The target is a bacterial polymerase beta nucleotidyltransferase domain-containing protein.

Target sequence: MQDIDITPDQRKILLDLLNDYLPDVMVWVYGSRIKGTARPQSDLDLAVFASAEQKRAVAALKEALEESQLPFRVDLFVWDEIPAQFRDNIQQAHVVLVNAHSS

Starting binder sequence: VTVAQLVANPEVQKFKGRLVAPRKFEYLARKAKRKAKMYGYSLEQAIAFLFFMLRQEVEDQRIAREARRKTKGLSPEARRRRVQA

In silico complex, binder last:
Amino acid sequence: MQDIDITPDQRKILLDLLNDYLPDVMVWVYGSRIKGTARPQSDLDLAVFASAEQKRAVAALKEALEESQLPFRVDLFVWDEIPAQFRDNIQQAHVVLVNAHSS
Amino acid sequence: VTVAQLVANPEVQKFKGRLVAPRKFEYLARKAKRKAKMYGYSLEQAIAFLFFMLRQEVEDQRIAREARRKTKGLSPEARRRRVQA
């Protein structure tokens, strides 16, 4: 199921920021918001497929998300920086929020 | 896995109050516990995940400080353009 437990308004805010800071970067959602166990204040867990050259843009995006109207924390990790032992769980259970090759 | 078990690690404790604010440290410790429950991590895996988050927090703080020095006094829009360039 391609269902992320966030409102349409929250999705718009999130997508606008992602497109502004990380254009054409694939983004996966994992964790409670795609497992059906989220509460309103649960974190939104993101994996972004940003390159090493985008490290400053990623940091700026994290700040912008904290300053946004979203009522929950967004935990955002760059895929290549996630230790390999933790990637398997995310690969097995995620929803594609932004598809890099669909642009 | 418990928060007490996670934070008992001496190397983890080095982050608290020195490199990572105590409130953020406690938040990350609780998050590591939640991920361990969600994904079935052993204690060693949960500690490793907590280290990963702590190191990321320190690096994020470093990058943010560097960016603020370079953009001090600029509008939010100008800061965005400069960072994205």

All structures and binding effects described here are computed rather than measured.

## Design 1: Positions 39 and 49

Swap in Y39G and F49Y, and predicted binding ends up weaker than for the starting binder, which remains the baseline. Binder Tyr39 hydrogen-bonds to the target's Gly31 backbone and rests against its Lys35 and Asn89; glycine only grazes Asn89. Either ring at position 49 meets target Phe86, so losing Tyr39 is the likelier cause.

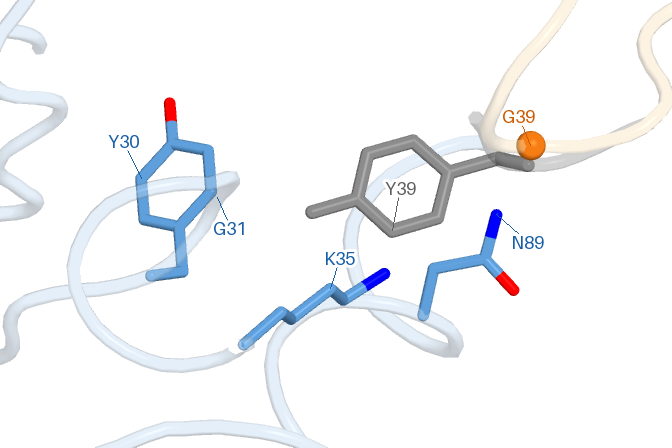
Y39G near target Gly31, Lys35 and Asn89, with the old side chain gray, the new residue orange and target residues blue. Throughout, dashed lines are the polar contacts of just the one model drawn; only those that persist from model to model count as bonds in the text.

## Design 2: Positions 48 and 52

Following A48G and F52S, the binder is predicted to bind more weakly. Its Phe52 covers target Phe77, Glu81, Ile82 and Pro83, whereas serine reaches only Phe77 and Pro83. Glycine at 48 gives up target Phe86. Both mutations probably leave this largely hydrophobic patch less well covered, and neither is kept.

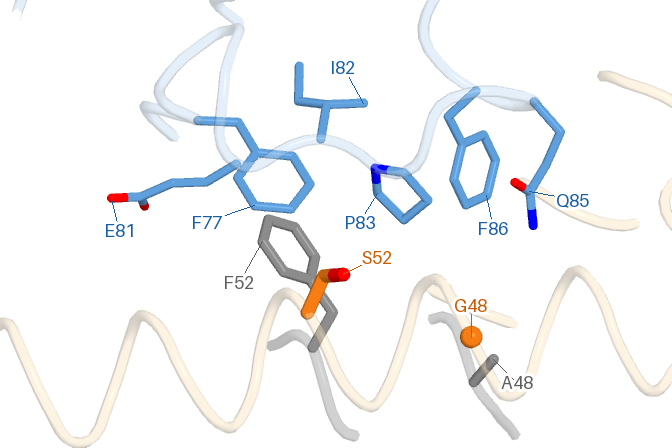
F52S and A48G near target Phe77, Ile82, Pro83 and Phe86.

## Design 3: Positions 27 and 48

The short prediction for Y27Q with A48V: likely no change. Glutamine loses the hydrogen bonds from binder Tyr27 to target Asp43 and Asp75, while valine preserves contact with target Phe86. Either those bonds add little, as can happen where water competes for them, or the mutations offset each other. The baseline stands.

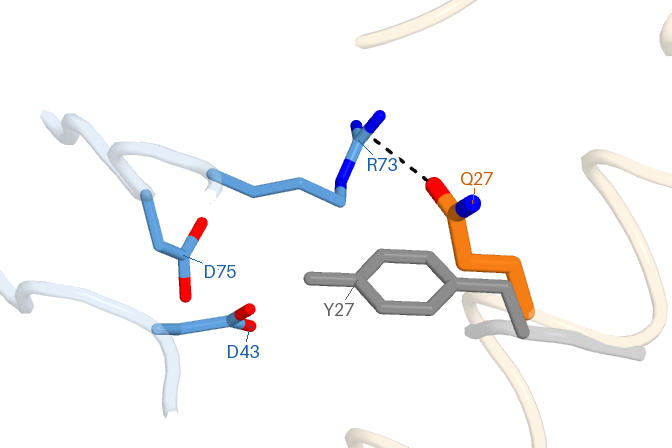
Y27Q beside target Asp43, Arg73 and Asp75.

## Design 4: Positions 59 and 70

E59Y and K70L may render the binder more potent, by prediction, and this design becomes the baseline. Tyrosine gives up a salt bridge to target Lys55, but leucine removes a positive charge near target Arg56. Elsewhere, binder Val83 gains a backbone hydrogen bond with target Ala57, and binder Tyr39 loses its bond to target Gly31. Reduced repulsion may contribute, although neither mutation is tested alone.

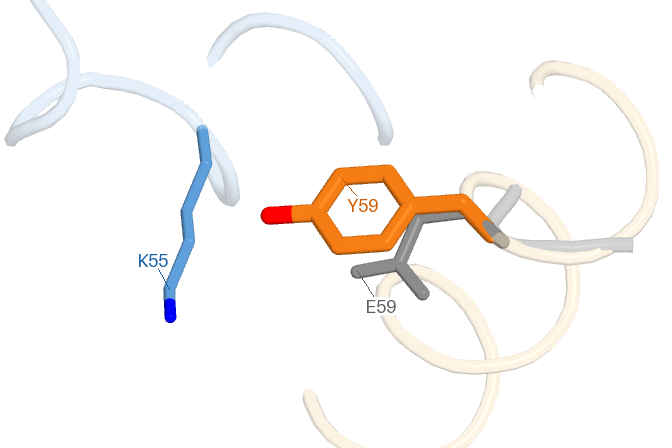
E59Y beside target Lys55.

## Design 5: Positions 27 and 63

Introduce Y27Q and I63V, and the modelled binder ends up weaker, so neither is kept. Glutamine again forfeits a hydrogen bond to target Asp43. Binder Ile63 spans target Lys55, Arg56 and Ala59, and the shorter valine misses Lys55. Because Y27Q is tolerated in design 3, suspicion falls on I63V.

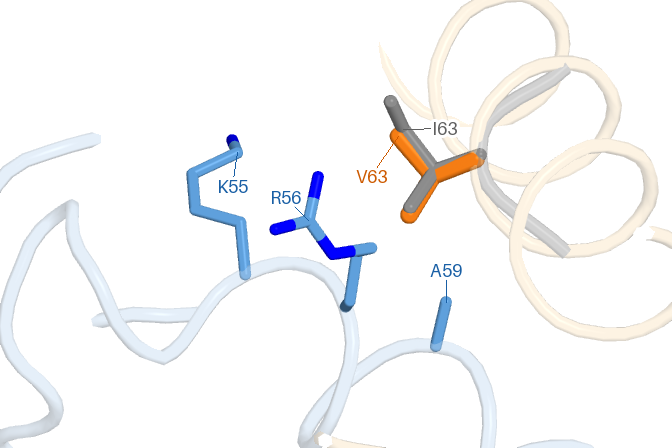
I63V with target Lys55, Arg56 and Ala59.

## Design 6: Positions 52, 56, 68 and 84

Following F52Y, Q56M, R68K and Q84F, computed binding is far weaker, and the baseline holds. Methionine loses the hydrogen bond to target Glu81, and lysine the salt bridge to target Glu63. Binder Phe84 trades the target's Asp20 and Tyr21 for its Arg56, Ala57 and Ala60. Binder Tyr52 keeps the same neighbours, though its hydroxyl may be costly to bury.

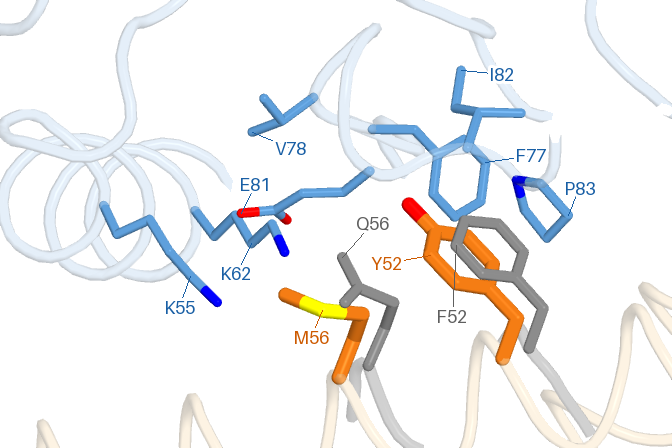
F52Y and Q56M near target Phe77, Glu81, Ile82 and Pro83.

## Design 7: Positions 49 and 85

The prediction for F49Y with A85Q, in brief: likely better binding. Both enter the baseline. Binder Tyr49 retains the aromatic contact with target Phe86, and the terminal residue, previously without a stable partner, gains a backbone hydrogen bond to target Arg56. That bond may secure the binder's end, but the separate contributions are unknown.

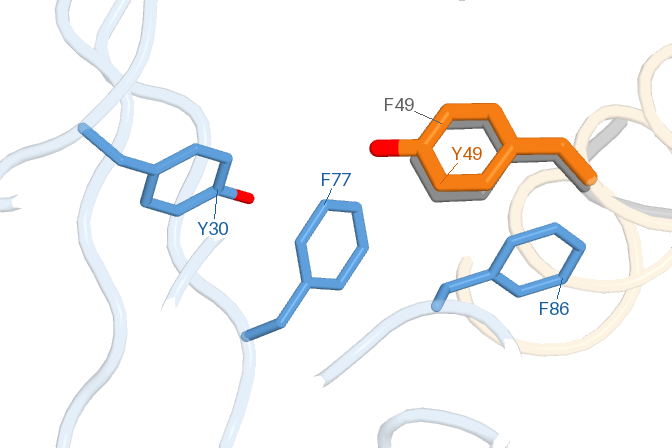
F49Y among target Tyr30, Phe77 and Phe86.

## Design 8: Positions 60 and 64

D60E and A64Y are predicted to render the binder less potent and are dropped. Glutamate preserves the salt bridge to target Lys62. The new tyrosine lies against target Glu63, which loses its salt bridge with binder Arg68, and binder Val83 loses packing against target Tyr21 and Ala57. The bulky ring may disturb the surrounding fit.

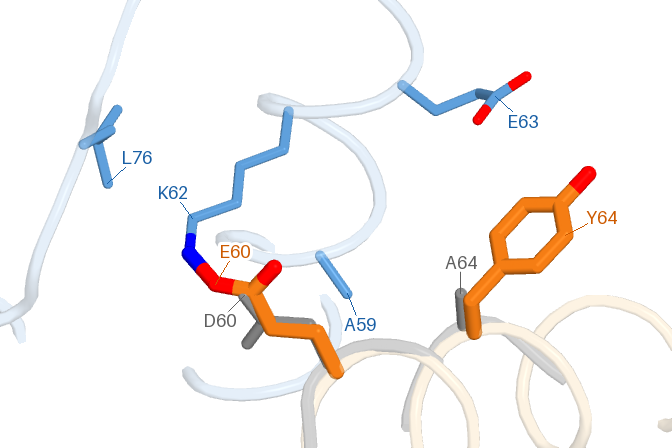
D60E and A64Y near target Ala59, Lys62 and Glu63.

## Design 9: Positions 39 and 53

Swap in Y39G and M53L, and predicted binding ends up weaker, leaving the baseline unchanged. Leucine contacts target Phe77 as methionine does, but glycine largely abandons target Asn89. Binder Met38 loses target Gly31, as in design 1, and binder Lys31 loses salt bridges to target Asp43 and Asp45. Flexible glycine may loosen this helix.

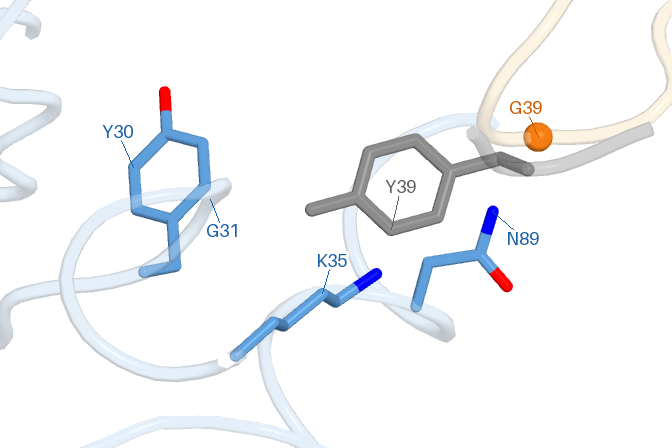
Y39G beside target Tyr30, Gly31, Lys35 and Asn89.

## Design 10: Positions 39 and 63

Following Y39Q and I63Q, the binder is expected to bind far more weakly, and neither is retained. Binder Gln39 scarcely reaches target Asn89, while Gln63 keeps target Lys55 but loses Arg56 and Ala59. A flexible polar chain seems a poor substitute for a ring or a branched hydrocarbon at these sites.

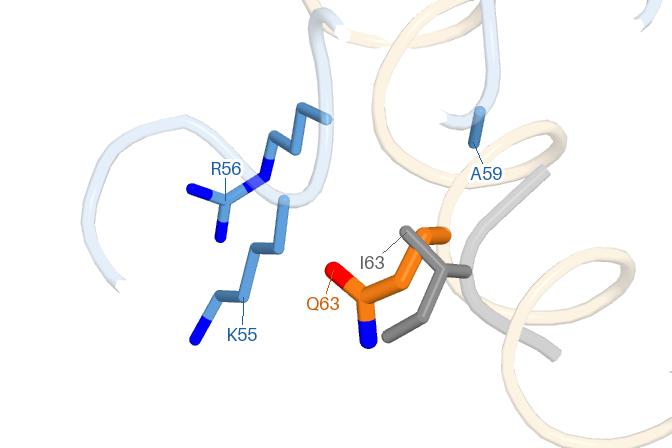
I63Q with target Lys55, Arg56 and Ala59.

## Design 11: Positions 49, 52, 66 and 68

The short prediction for Y49F, F52Y, E66K and R68Y: likely much worse binding. Lysine brings positive charge near target Arg56, and replacing binder Arg68 removes its salt bridge to target Glu63. The rings at 49 and 52 keep their partners, with 52 adding target Glu81. Electrostatics could explain the decline, although F52Y also appears in the much weaker design 6. The baseline stands.

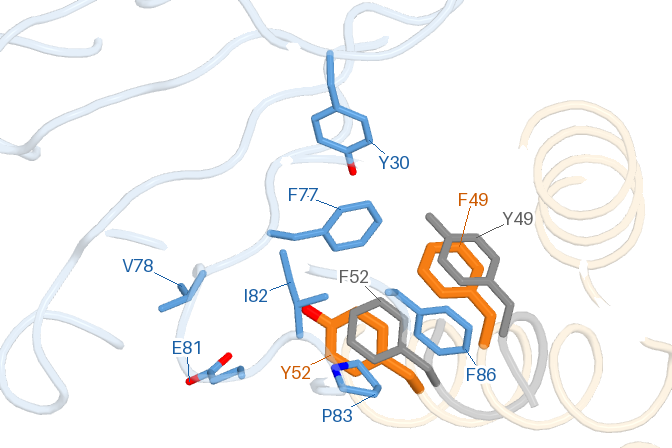
F52Y and Y49F near target Phe77, Glu81, Ile82, Pro83 and Phe86.

## Design 12: Positions 64, 67, 82 and 84

A64M, A67L, R82I and Q84L may render the binder more potent, according to the computation, and all join the baseline. Binder Met64 settles against target Ala59 and Ala60, and the Ile82 backbone hydrogen-bonds to target Arg56, which binder Leu67 only brushes. Binder Leu84 keeps target Tyr21 but loses a hydrogen bond to the target's Asp20 backbone; that aspartate now forms a salt bridge with binder Arg80. Together these changes plausibly outweigh the lost pairing of binder Arg68 with target Glu63.

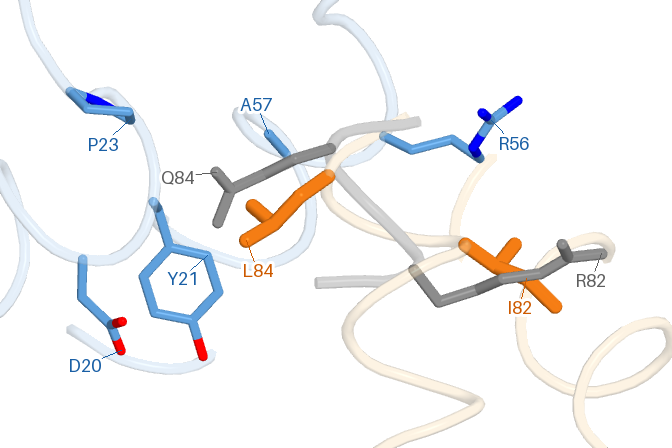
Q84L and R82I near target Asp20, Tyr21, Arg56 and Ala57.

## Design 13: Positions 31 and 56

Introduce K31Y and Q56F, and the modelled binder ends up far weaker, so both are dropped. Binder Lys31 forms salt bridges with target Asp43, Asp45 and Asp75. Tyrosine can hydrogen-bond to Asp45 but cannot balance the cluster's charge. Phenylalanine at 56 touches target Glu81 without glutamine's hydrogen bond. Ring packing appears to be poor compensation around these carboxylates.

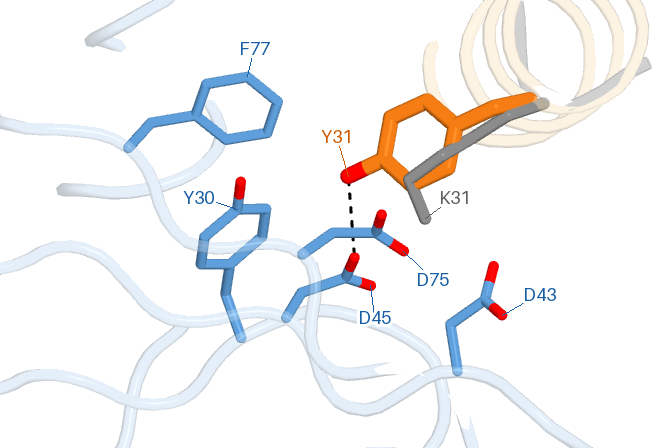
K31Y among target Asp43, Asp45, Asp75 and Phe77.

## Design 14: Positions 24 and 34

Following K24T and R34P, predicted binding is weaker, and the baseline holds. Threonine removes a like charge near target Arg73 but also a salt bridge to target Glu66. Proline loses the salt bridge to target Asp43 and, lacking a backbone amide hydrogen, may distort the helix facing the acidic cluster.

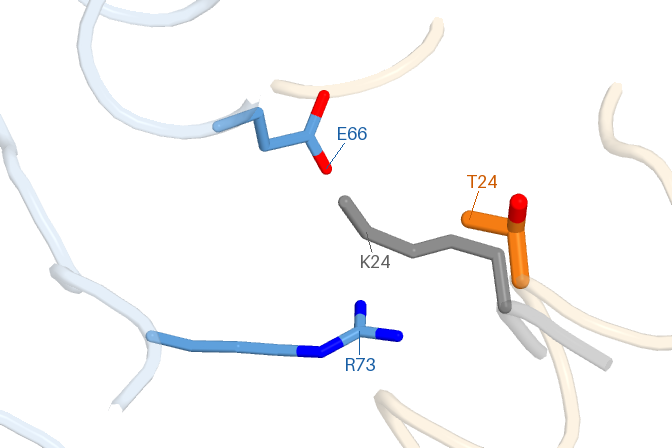
K24T beside target Glu66 and Arg73.

## Design 15: Positions 27 and 31

The prediction for Y27Q with K31R, in brief: likely no change. Glutamine loses tyrosine's hydrogen bonds to the target aspartates. Arginine keeps only the salt bridge to target Asp75 and approaches the target's positive Arg73, while binder Lys35 gains a bridge to Asp75. Retaining positive charge may matter more here than the exact pairings. Neither mutation is adopted.

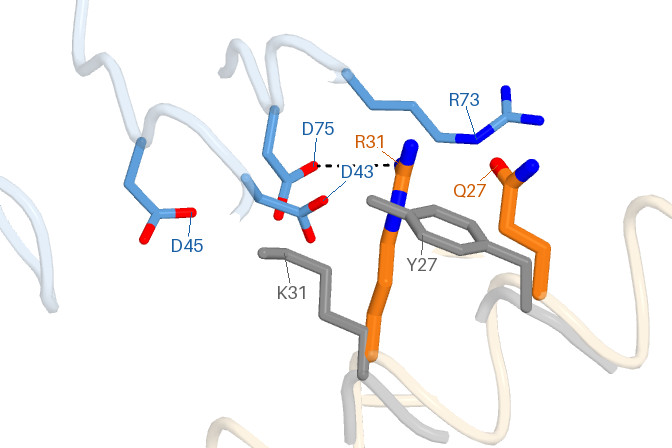
K31R and Y27Q with target Asp43, Asp45, Arg73 and Asp75.

## Design 16: Positions 31, 35, 38 and 48

K31Y, K35L, M38Y and A48Y are predicted to render the binder far less potent and are discarded. The complex cannot be modelled reliably, so the new contacts are unknown. The mutations remove lysines that pair with target aspartates and add bulk where the baseline meets target Gly31, Ser32, Lys35 and Phe86. Lost charge and crowding are both plausible causes.

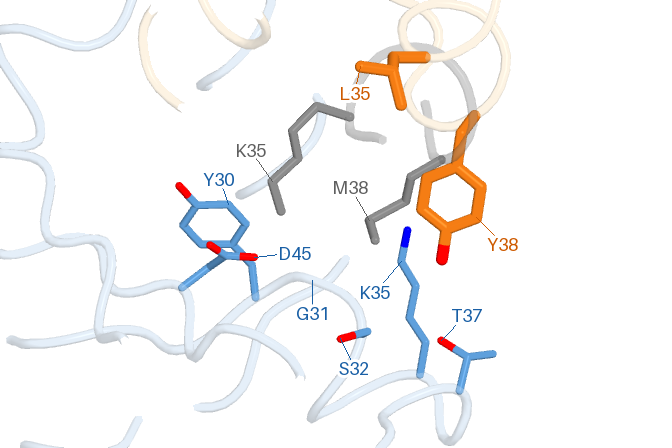
M38Y and K35L with target Gly31, Ser32, Lys35 and Asp45.

## Design 17: Positions 39, 52, 59 and 84

Swap in Y39T, F52V, Y59S and L84M, and computed binding ends up far weaker, leaving the baseline in place. The binder's placement is too uncertain to assign contacts. In the baseline, its Tyr39 meets target Asn89 and its Phe52 covers target Phe77, Ile82 and Pro83, so removing those rings is a reasonable suspect.

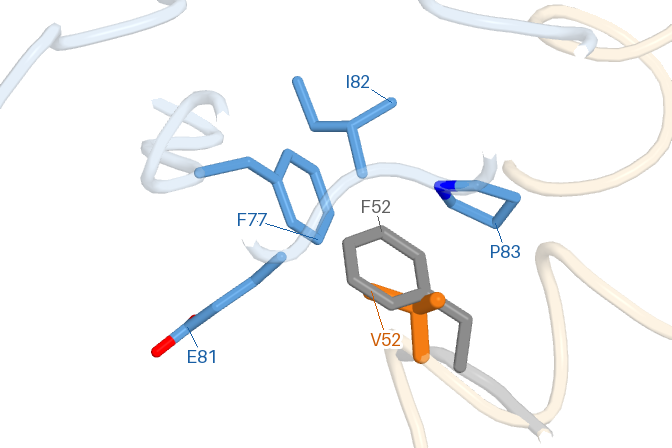
F52V with target Phe77, Glu81, Ile82 and Pro83.

## Design 18: Positions 49 and 63

Following Y49V and I63L, the binder is expected to bind far more weakly, and neither is kept. Leucine retains target Lys55, Arg56 and Ala59. Valine, however, only skims target Phe86, which also loses binder Tyr41 and Ala48 and instead meets binder Lys35 and Tyr39. A ring at 49 may organize the packing around this target residue.

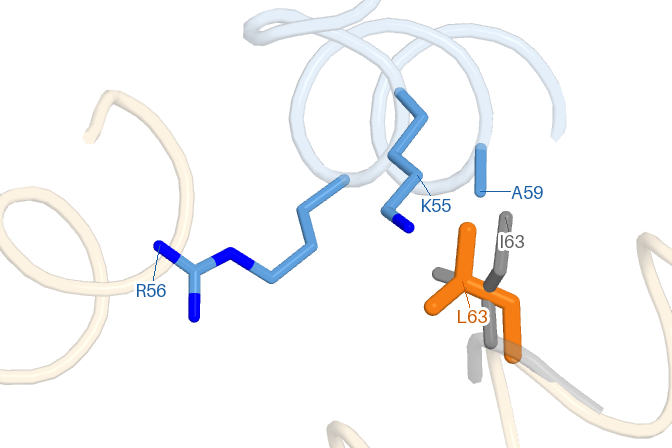
I63L with target Lys55, Arg56 and Ala59.

## Design 19: Positions 39, 41, 80 and 83

The short prediction for Y39D, Y41F, R80Y and V83P: likely much worse binding. Aspartate trades contact with target Asn89 for a salt bridge to target Lys35, while phenylalanine keeps target Phe86. Binder Tyr80 replaces the salt bridge to target Asp20 with hydrogen bonds and nearby packing. Proline loses target Tyr21 and the backbone bond with target Ala57. The new contacts apparently cannot repay these losses, and the baseline stands.

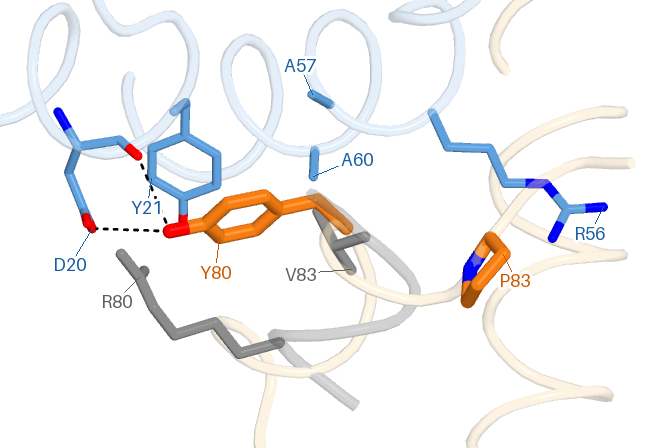
R80Y and V83P near target Asp20, Tyr21 and Ala57, with the old binder superimposed on the new pose.

## The resulting binder

Design 12 is the best overall, with far better predicted binding than the start. It carries F49Y, E59Y, A64M, A67L, K70L, R82I, Q84L and A85Q.

Final binder sequence: VTVAQLVANPEVQKFKGRLVAPRKFEYLARKAKRKAKMYGYSLEQAIAYLFFMLRQEVYDQRIMRELRRLTKGLSPEARRRIVLQ

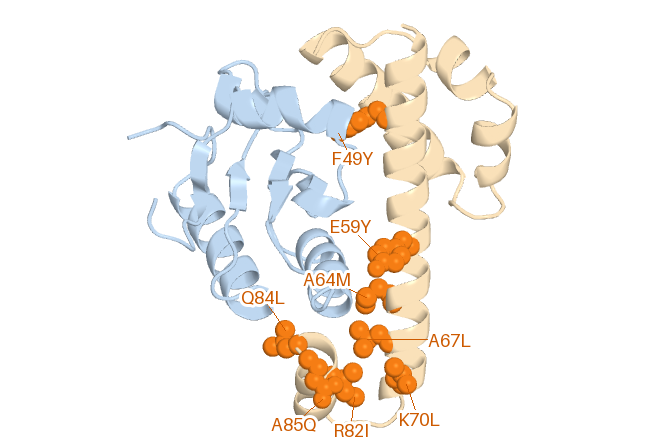
The final complex, with the target pale blue, the binder pale orange and side chains that differ from the start as orange spheres.

## What the predictions favor

Opposite target Asp43, Asp45 and Asp75, the predictions favor positive side chains at binder positions 31, 34 and 35, while position 27 can tolerate glutamine. The target's Phe77, Ile82, Pro83 and Phe86 suit phenylalanine at binder position 52 and an aromatic ring at 49. Binder Tyr39 is preferred beside target Asn89, and binder Gln56 as a hydrogen-bond donor to target Glu81.

Along the target helix from Lys55 to Ala60, the favored binder offers hydrophobic Ile63 and Met64, with backbone hydrogen bonds from positions 82 and 83. Its Arg80 and Leu84 engage target Asp20 and Tyr21.

Because the mutations come in groups, these preferences are inferences. The predictions argue against glycine or proline in the contacting helices, shrinking the rings at 39, 49 and 52, adding a hydroxyl at 52, removing positive charge from beside the aspartate cluster, and placing lysine near target Arg56.